Side-chain swaps in an antibody Fv against a response regulator

The target is a response regulator from Rhodobacterales, possibly a single domain of it: MIPAIVVDDVAADRYIARRRLAKSQAFAPVEESPDGASFLERFFTDGGLTATLSGAQSPCLVLMDINMPGMNGFETLEEMQRRIHALPGKGSEVLVMMYTSSDNPLDKSRAADFPIVRHYIVKPLSDASVAQIIEECRSARLH

The starting Fv, with its heavy chain (HC) and light chain (LC) each numbered sequentially, is: VH: DVQLQQSGAELVRPGASVKLSCKASGYTFTDGVVHWVKQTPVHGLEWIGAIYPDDGDTAYSQKFKGKATKTADKSSSTAYMELRSLTSEDSAVYYCTINKIGSSNFGYWGQGTLVTVSS VL: DIVMTQSPKSMSMSVGERVTLSCKASENISNFVSWYQQKPEQSPKLLIYGASNRHTGVPDRFTGSGSATDFTLTLSSVQAEDLADYYCGQNKDLPLTFGAGTKLELK

Backbone model:
């Protein structure tokens, strides 16, 4: 069972993503966060992932939107990396997929500069994308 | 230039079903999420649910599961909502509204459809 | 479900007066609030989104503010065309929910 969270400011988009991940039966109950600041406060503290999202055999999947009010997706990734850099070994606990309405090549290029970001998915979440996410999470198993 | 044109008023008997329509223009239909909202004097504005037209995926308020069924036809850029087993409590104005994927702004609303359920 | 509580239920004002409408959420909803105007026989019209951002074409006399649980819509100088019902709505979580509205009447 893969631990997972959707970080997105649009309630309907989070709901649909959660349902599509749950349909595969490969994920633990999917968590939701409405913005980057709430995500960092509740689920990804100074000590890394909280126990809710920690997986023994799999990194936590993070579906990360870019365009969120306050702390946007890239600012959230910057802060996640800062906290991970301070704690050796914690970077392998997360696997980020950008999950966004942006099809902009500059956003794709910027996302690729983050080592914790594995893929860039333009909304909505397809059955093919879910299958790919599962394969990536399983290939990135924790030791 | 975004417009949502809803179907005309309905006068129906208890126990019947009605299918409301919301025809969209002025944007790419599959780039928006269509929401349905019920309005009565007693309960005010109530969110019924949403549909993603590109694959027909839906969200429902728990209150309206079993009452309302939403569909979308991409070829006609039209969203539909069927209300079944009508009672007097279903008498209301029903609106459609949209947000573009990635946004939560309901900037465009249909004109509303009055449904009257009378015995 | 997140409950949105609006006050007052109605108010009467003179043209040119400053009006403040209140909306309170039953839990912290950050800034996930929109404000709508509805005139008789019309559909709702978006005024404010994200607690404080004016929708395109909304006059600058409309100002949204607040965060967490307490939100306000302020009209700096009420005009005759502002007579309407005003609703707040939250878009943090499903189901989306609305306040009961505030009726603004002239004199």
């Amino acid at each position: 069972m893969i631990p997972a969270i959707v970080v997105d400011d649009v309630a309907a988009d989070r709901y649909i993503a959660r349902r599509r991940l749950a349909k595969s039966q490969a994920f633990a109950p999917v968590e939701e966060s409405p913005d980057g600041a709430s995500f960092l406060e509740r689920f990804f503290t100074d000590g890394g992932l909280t126990a809710t999202l920690s997986g023994a055999q799999s990194p936590c999947l993070v579906l990360m939107d870019i365009n969120m009010p306050g702390m946007n997706g890239f600012e959230t990734l910057e802060e996640m990396q800062r906290r991970i850099h301070a704690l050796p070994g914690k970077g392998s606990e997360v696997l980020v997929m950008m999950y966004t309405s942006s099809d902009n090549p500059l956003d794709k290029s910027r996302a690729a500069d983050f080592p914790i970001v594995r893929h860039y998915i333009v909304k909505p979440l397809s059955d093919a994308s879910v299958a790919q996410i599962i394969e990536e999470c399983r290939s990135a198993r924790l030791h | 230039d975004v417009q949502l044109q809803q179907s005309g008023a309905e006068l129906v008997r208890p126990g019947a079903s009605v299918k409301l329509s919301c025809k969209a223009s002025g944007y790419t239909f599959t780039d928006g999420v269509v929401h349905w909202v019920k309005q009565t004097p007693v309960h005010g504005l109530e969110w019924i649910g949403a549909i993603y037209p590109d694959d027909g995926d839906t969200a429902y308020s728990q209150k309206f599961k079993g009452k309302a069924t939403k569909t979308a036809d991409k070829s006609s850029s039209t969203a539909y909502m069927e209300l079944r087993s009508l009672t007097s409590e279903d008498s209301a104005v029903y609106y459609c509204t949209i947000n573009k994927i990635g946004s939560s702004n309901f900037g465009y609303w249909g004109q509303g459809t009055l449904v009257t359920v009378s015995s | 479900d997140i409950v949105m509580t609006q006050s007052p239920k109605s108010m009467s004002m003179s043209v040119g007066e400053r009006v403040t409408l209140s909306c309170k959420a039953s839990e912290n909803i950050s800034n996930f609030v929109s404000w709508y105007q509805q005139k008789p026989e019309q559909s709702p019209k978006l005024l404010i989104y994200g607690a404080s951002n004016r929708h395109t074409g909304v006059p600058d006399r409309f100002t949204g503010s607040g965060s967490a649980t307490d939100f306000t819509l302020t009209l700096s100088s009420v005009q005759a065309e502002d007579l309407a019902d005003y609703y707040c709505g939250q878009n943090k979580d499903l189901p989306l929910t609305f306040g009961a509205g505030t009726k603004l009447e002239l004199k």

All structures and binding outcomes here come from computation rather than measurement.

The first step is HC Y52F/LC S30P. HC Y52, in CDR-H2, hydrogen-bonds to target D13 and rests against I16, while LC S30, in CDR-L1, grazes target D35. Predicted binding strength grows, and the variant becomes the running best. HC F52 gives up the hydrogen bond but lies against target A12, Y15 and I16. LC P30 still only grazes D35, and HC D57 loses its salt bridge to target R19. A ring without a hydroxyl plausibly suits this nonpolar stretch of helix, although the step cannot divide the credit between the swaps.

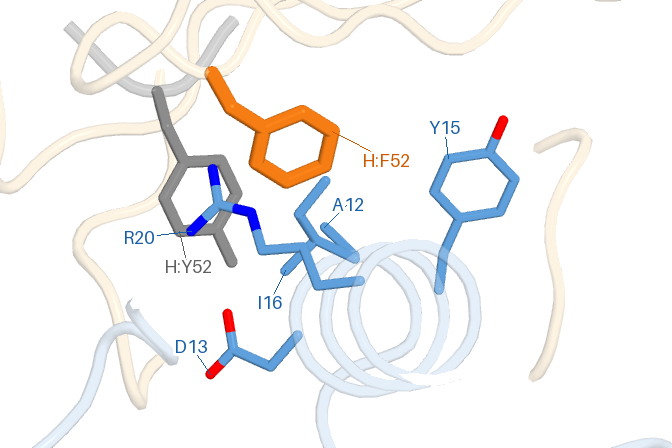
HC Y52F beside target A12, D13, Y15 and I16, with the old side chain gray, the new one orange and target residues blue. Only one of the repeated predictions is pictured each time, with dashes for its possible hydrogen bonds; the text counts only contacts that most of the models share.

Next comes LC L94M, at a CDR-L3 leucine that sits against target A11 and Y15. With this swap, the complex is predicted to form far less readily. Methionine keeps both partners and adds target A12, HC D57 regains target R19, and LC N31 settles against target P69. These gains do not explain the result, though a more flexible side chain may cost more to hold in place.

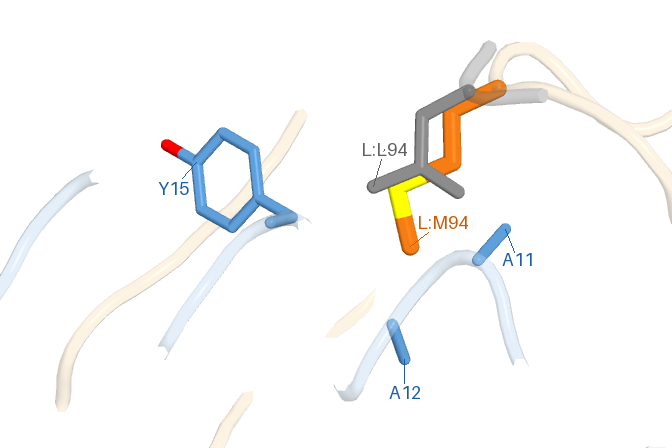
LC L94M with target A11, A12 and Y15.

LC N31D puts a charge on a CDR-L1 residue that brushes target P69. One would expect this variant to bind far more weakly than the running best. It cannot be placed reliably on the target, so its contacts are unknown. A carboxylate beside proline may lose water without finding a polar partner.

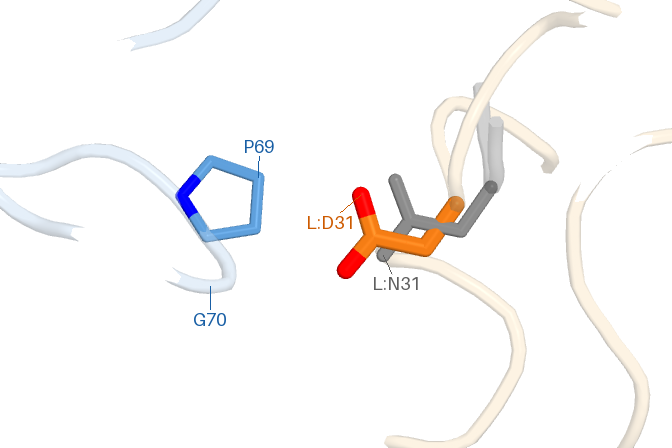
LC N31D near target P69 and G70.

HC N99L/LC P30S changes a CDR-H3 asparagine that skims target V10, A12 and D13, and removes the proline grazing target D35. The computed verdict is much weaker binding, with no dependable arrangement of the complex. The asparagine may help shape its loop, or the proline may usefully stiffen CDR-L1, but the effects cannot be separated.

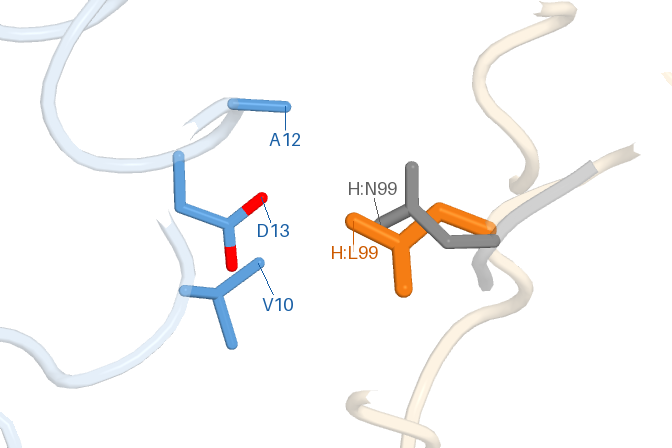
HC N99L, overlaid on the earlier pose, with target V10, A12 and D13.

HC D57S replaces a CDR-H2 aspartate that leans on target I16 and forms a salt bridge with R20. There is reason to expect that this makes binding far weaker. No clear binding mode emerges. Serine is shorter and neutral, so the likely cost is lost attraction to the target's arginine-bearing helix.

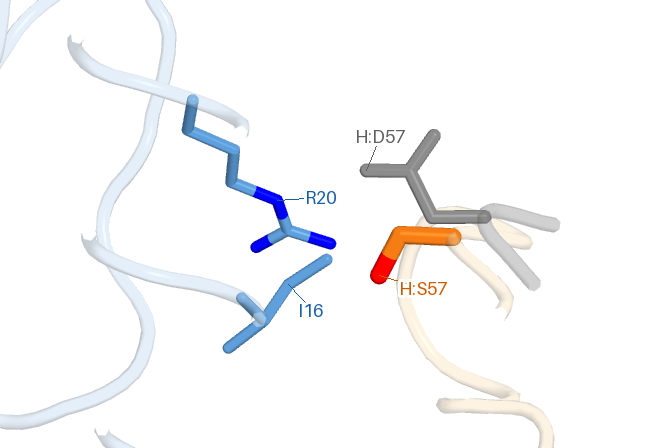
HC D57S, overlaid on the earlier pose, with target I16 and R20.

HC I101T alters the CDR-H3 isoleucine lying against target K123. For this variant, modelled binding strength shrinks sharply, and the position of the Fv becomes uncertain. Threonine keeps the branched shape but is smaller and polar, and probably makes a poorer partner for the hydrocarbon stem of the lysine.

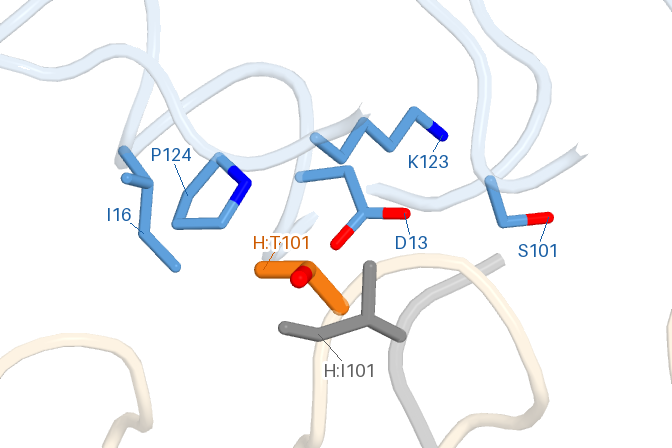
HC I101T among target D13, I16, S101, K123 and P124.

In HC G102S/LC D93S, the CDR-H3 glycine hydrogen-bonds through its backbone to target D13, and the CDR-L3 aspartate forms a salt bridge with target R14. Upon these swaps, the complex is expected to form much less readily. Its geometry is unresolved. Either crowding at the glycine site or loss of the charge pair could be responsible.

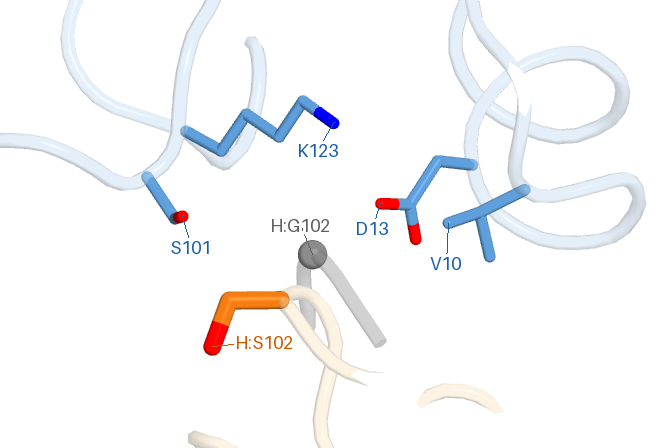
HC G102S, overlaid on the earlier pose, with target V10, D13, S101 and K123.

HC D57G/LC L94M revisits the aspartate that meets target I16 and R20 and the leucine that meets target A11 and Y15. One would predict a far looser hold than that of the running best. No trustworthy contacts can be read, but the result agrees with earlier steps: glycine, like serine, removes the charge, and the methionine is already unfavorable alone.

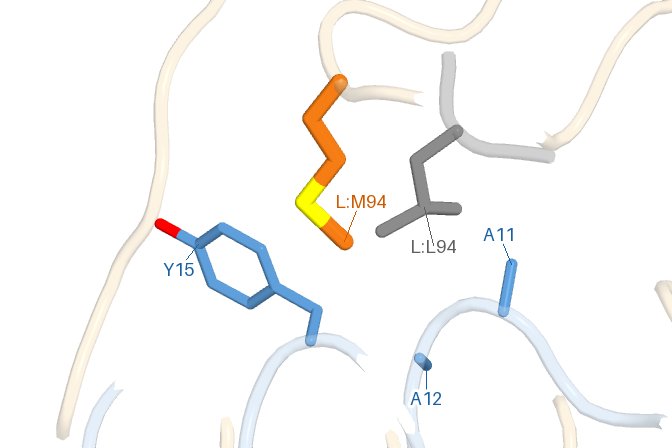
LC L94M in the paired variant, with target A11, A12 and Y15.

HC S103T/LC K92P changes a CDR-H3 serine in glancing contact with target V10 and a CDR-L3 lysine that rests on target P34 and hydrogen-bonds through its backbone to R14. The prediction is greatly weakened binding, without a settled pose. Proline restricts the backbone and lacks an amide hydrogen, so it may distort the segment facing R14, though the threonine could also contribute.

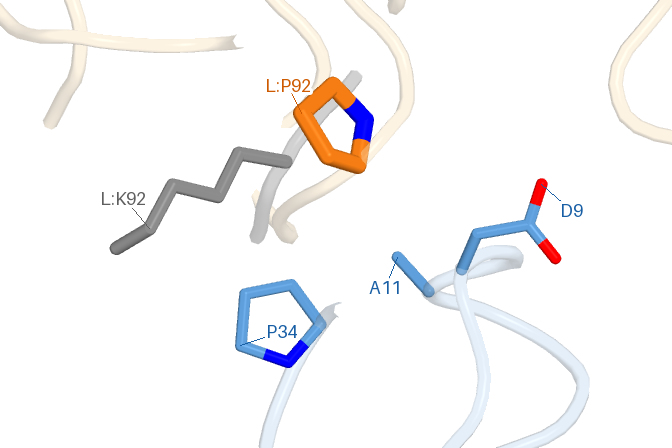
LC K92P with target D9, A11 and P34.

LC K92W, made alone, places a large aromatic ring at that same lysine beside target R14 and P34. There is reason to expect much weaker binding. The ring's location remains in doubt, but both variants at this position fit the idea that the site needs a slender, flexible side chain on an undisturbed backbone. The lysine's charge may also suit the acidic target residues nearby.

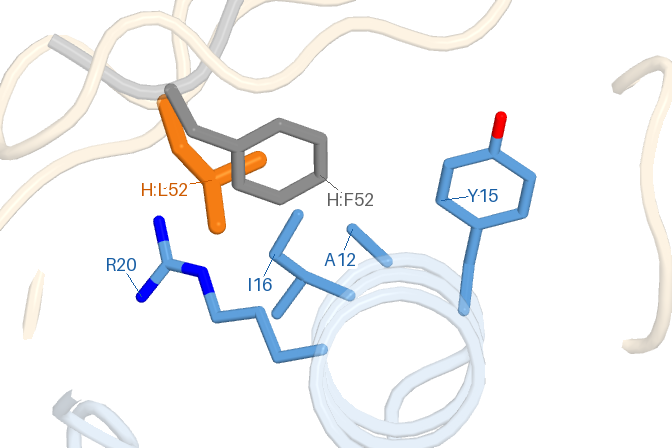
LC K92W with target R14, P34, D35 and S38.

HC F52L/HC I101K replaces the ring covering target A12, Y15 and I16, together with the isoleucine on target K123. Predicted binding strength falls steeply, and no convincing pose is found. Leucine may cover the helix less fully, and the new lysine may be repelled by K123, but neither swap is tested alone.

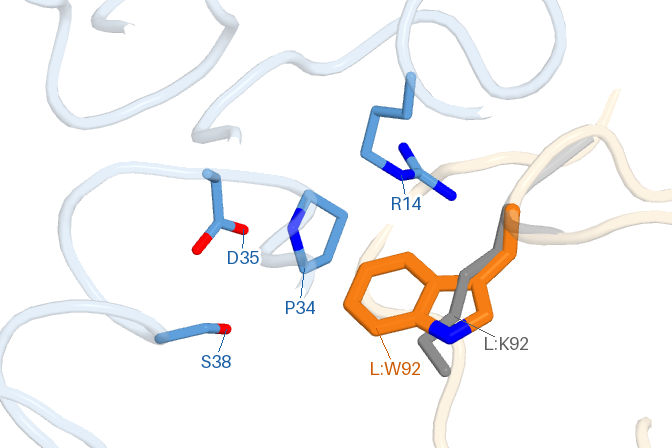
HC F52L, overlaid on the earlier pose, with target A12, Y15, I16 and R20.

HC F52L/HC G102I pairs the same swap of the helix-facing ring with a branched side chain at the glycine bonded to target D13. The modelled complex forms far less readily, and its structure is uncertain. Isoleucine could obstruct the close approach of the backbone, although the leucine may account for some or all of the loss.

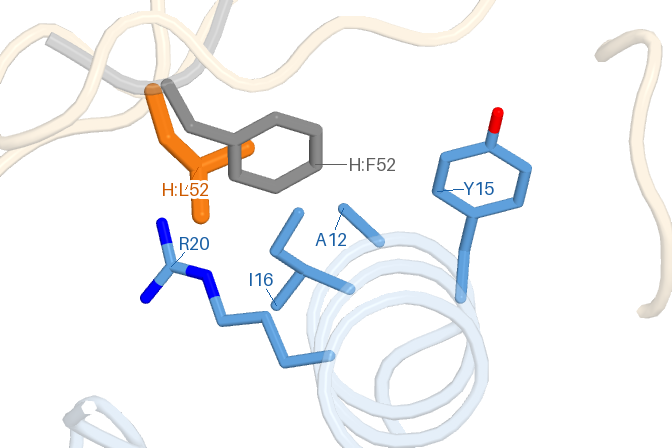
HC F52L from this pairing, overlaid on the earlier pose, with target A12, Y15, I16 and R20.

HC D54S removes another CDR-H2 carboxylate, which in the running best forms a salt bridge with target R20. One would expect the variant to bind more weakly. Serine makes only faint contact with R20, and HC F52 no longer rests on target Y15. The charge pair thus seems both to attract the target and to help seat the neighboring ring.

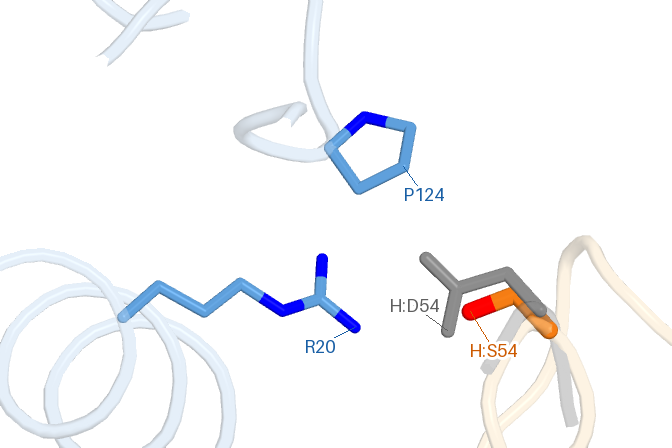
HC D54S with target R20 and P124.

HC G102Y changes only the glycine whose backbone bonds to target D13. Computed binding is much weakened relative to the running best, and the Fv finds no well-defined placement. Variants carrying serine, isoleucine and tyrosine here all fare badly, which suggests that the loop needs either the small size of glycine or its backbone freedom. Only this step isolates the position.

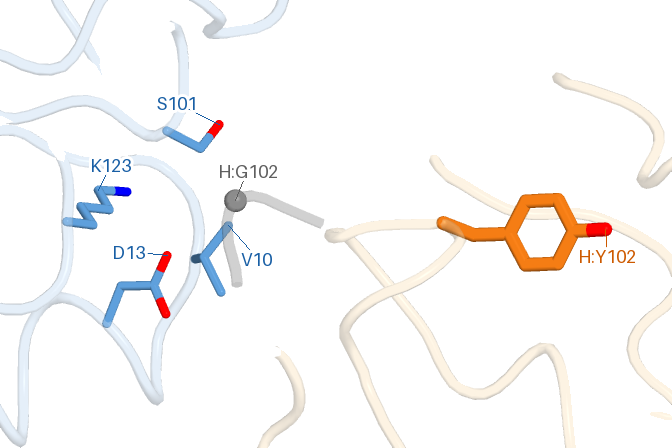
HC G102Y, overlaid on the earlier pose, with target V10, D13, S101 and K123.

LC N31S shortens the asparagine that brushes target P69. There is reason to expect that this makes binding stronger, and the swap joins HC Y52F/LC S30P in the running best. Serine itself still hardly reaches P69, but neighboring LC F32 now rests against that proline, while HC S104 loses contact with target V10. A small neutral residue may let the ring settle without the cost suspected for aspartate at this position.

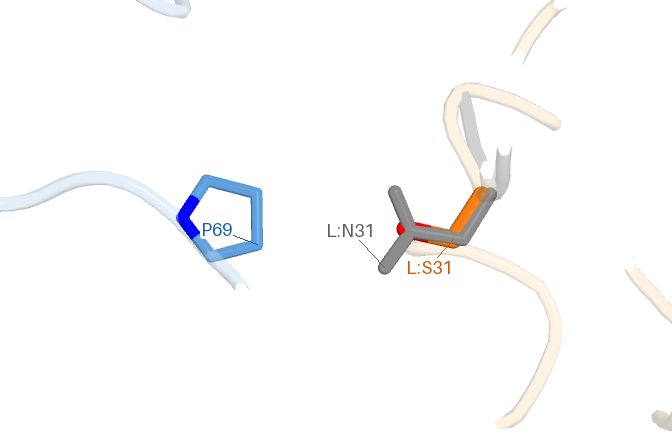
LC N31S beside target P69.

HC D31L replaces a CDR-H1 aspartate that has no consistent contact with the target. Predicted binding strength rises, and this variant becomes the running best. Leucine lightly touches target P124, and HC S104 regains target V10. Such modest contacts explain the gain only in part; a nonpolar side chain may suit the edge near that proline better than a charged one.

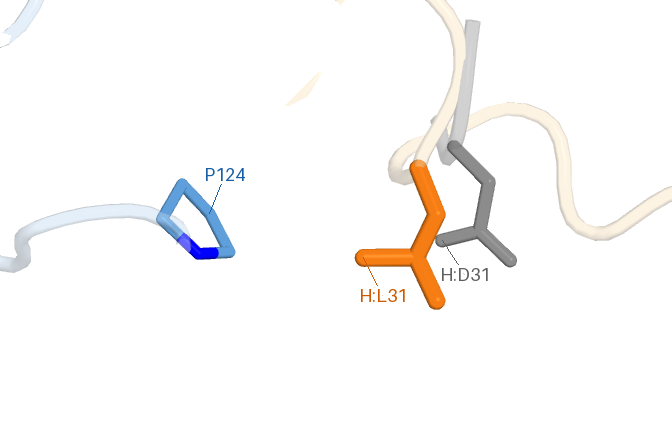
HC D31L beside target P124.

HC F52Y restores the hydroxyl to the ring lying on target A12, Y15 and I16. The complex is predicted to form less readily, so phenylalanine stays. Tyrosine keeps only I16 and does not recover its original hydrogen bond to target D13, while HC D54 loses its salt bridge to target R20. This lone swap supports a preference for phenylalanine, probably because the hydroxyl shifts the ring off the nonpolar patch.

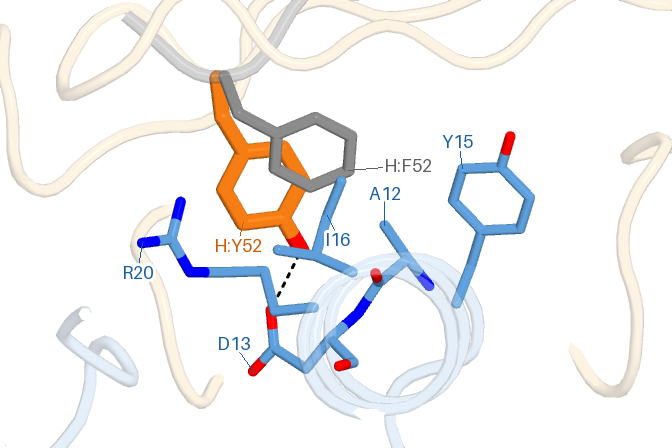
HC F52Y with target A12, D13, Y15, I16 and R20.

The best design overall carries HC D31L/HC Y52F/LC S30P/LC N31S, has a confidently modelled interface, and is predicted to bind far better than the start: VH: DVQLQQSGAELVRPGASVKLSCKASGYTFTLGVVHWVKQTPVHGLEWIGAIFPDDGDTAYSQKFKGKATKTADKSSSTAYMELRSLTSEDSAVYYCTINKIGSSNFGYWGQGTLVTVSS VL: DIVMTQSPKSMSMSVGERVTLSCKASENIPSFVSWYQQKPEQSPKLLIYGASNRHTGVPDRFTGSGSATDFTLTLSSVQAEDLADYYCGQNKDLPLTFGAGTKLELK

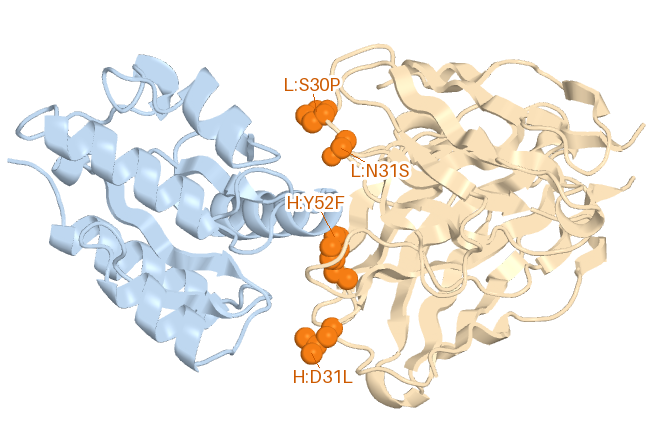
The whole final complex, with the target pale blue, the binder pale orange and side chains that differ from the start as orange spheres.

Against this target, the predictions favor nonpolar cover for the helix, flanked by acidic residues. HC F52 lies on target A12, Y15 and I16, supported by HC V33 on A12, HC A59 on Y15 and LC L94 on A11 and Y15. Aspartates at HC 54, 55 and 57 gather around target R20, with HC D57 also reaching R19, while LC D93 pairs with target R14. Backbone hydrogen bonds link HC G102 to target D13, HC T58 to target Y15 and LC K92 to target R14. Along the target's loops, HC I101 offers a hydrophobic side chain to K123 and P124, LC F32 lays its ring against D9, P34 and P69, and HC S104 meets V10.

At the rim, the predictions favor a small neutral serine at LC 31 and leucine over aspartate at HC 31, while the separate value of LC P30 remains unknown. They argue against removing the charges facing target R20, adding a side chain at HC G102, making HC I101 polar, restoring the hydroxyl at HC 52, or introducing aspartate at LC 31, tryptophan at LC 92 or methionine at LC 94.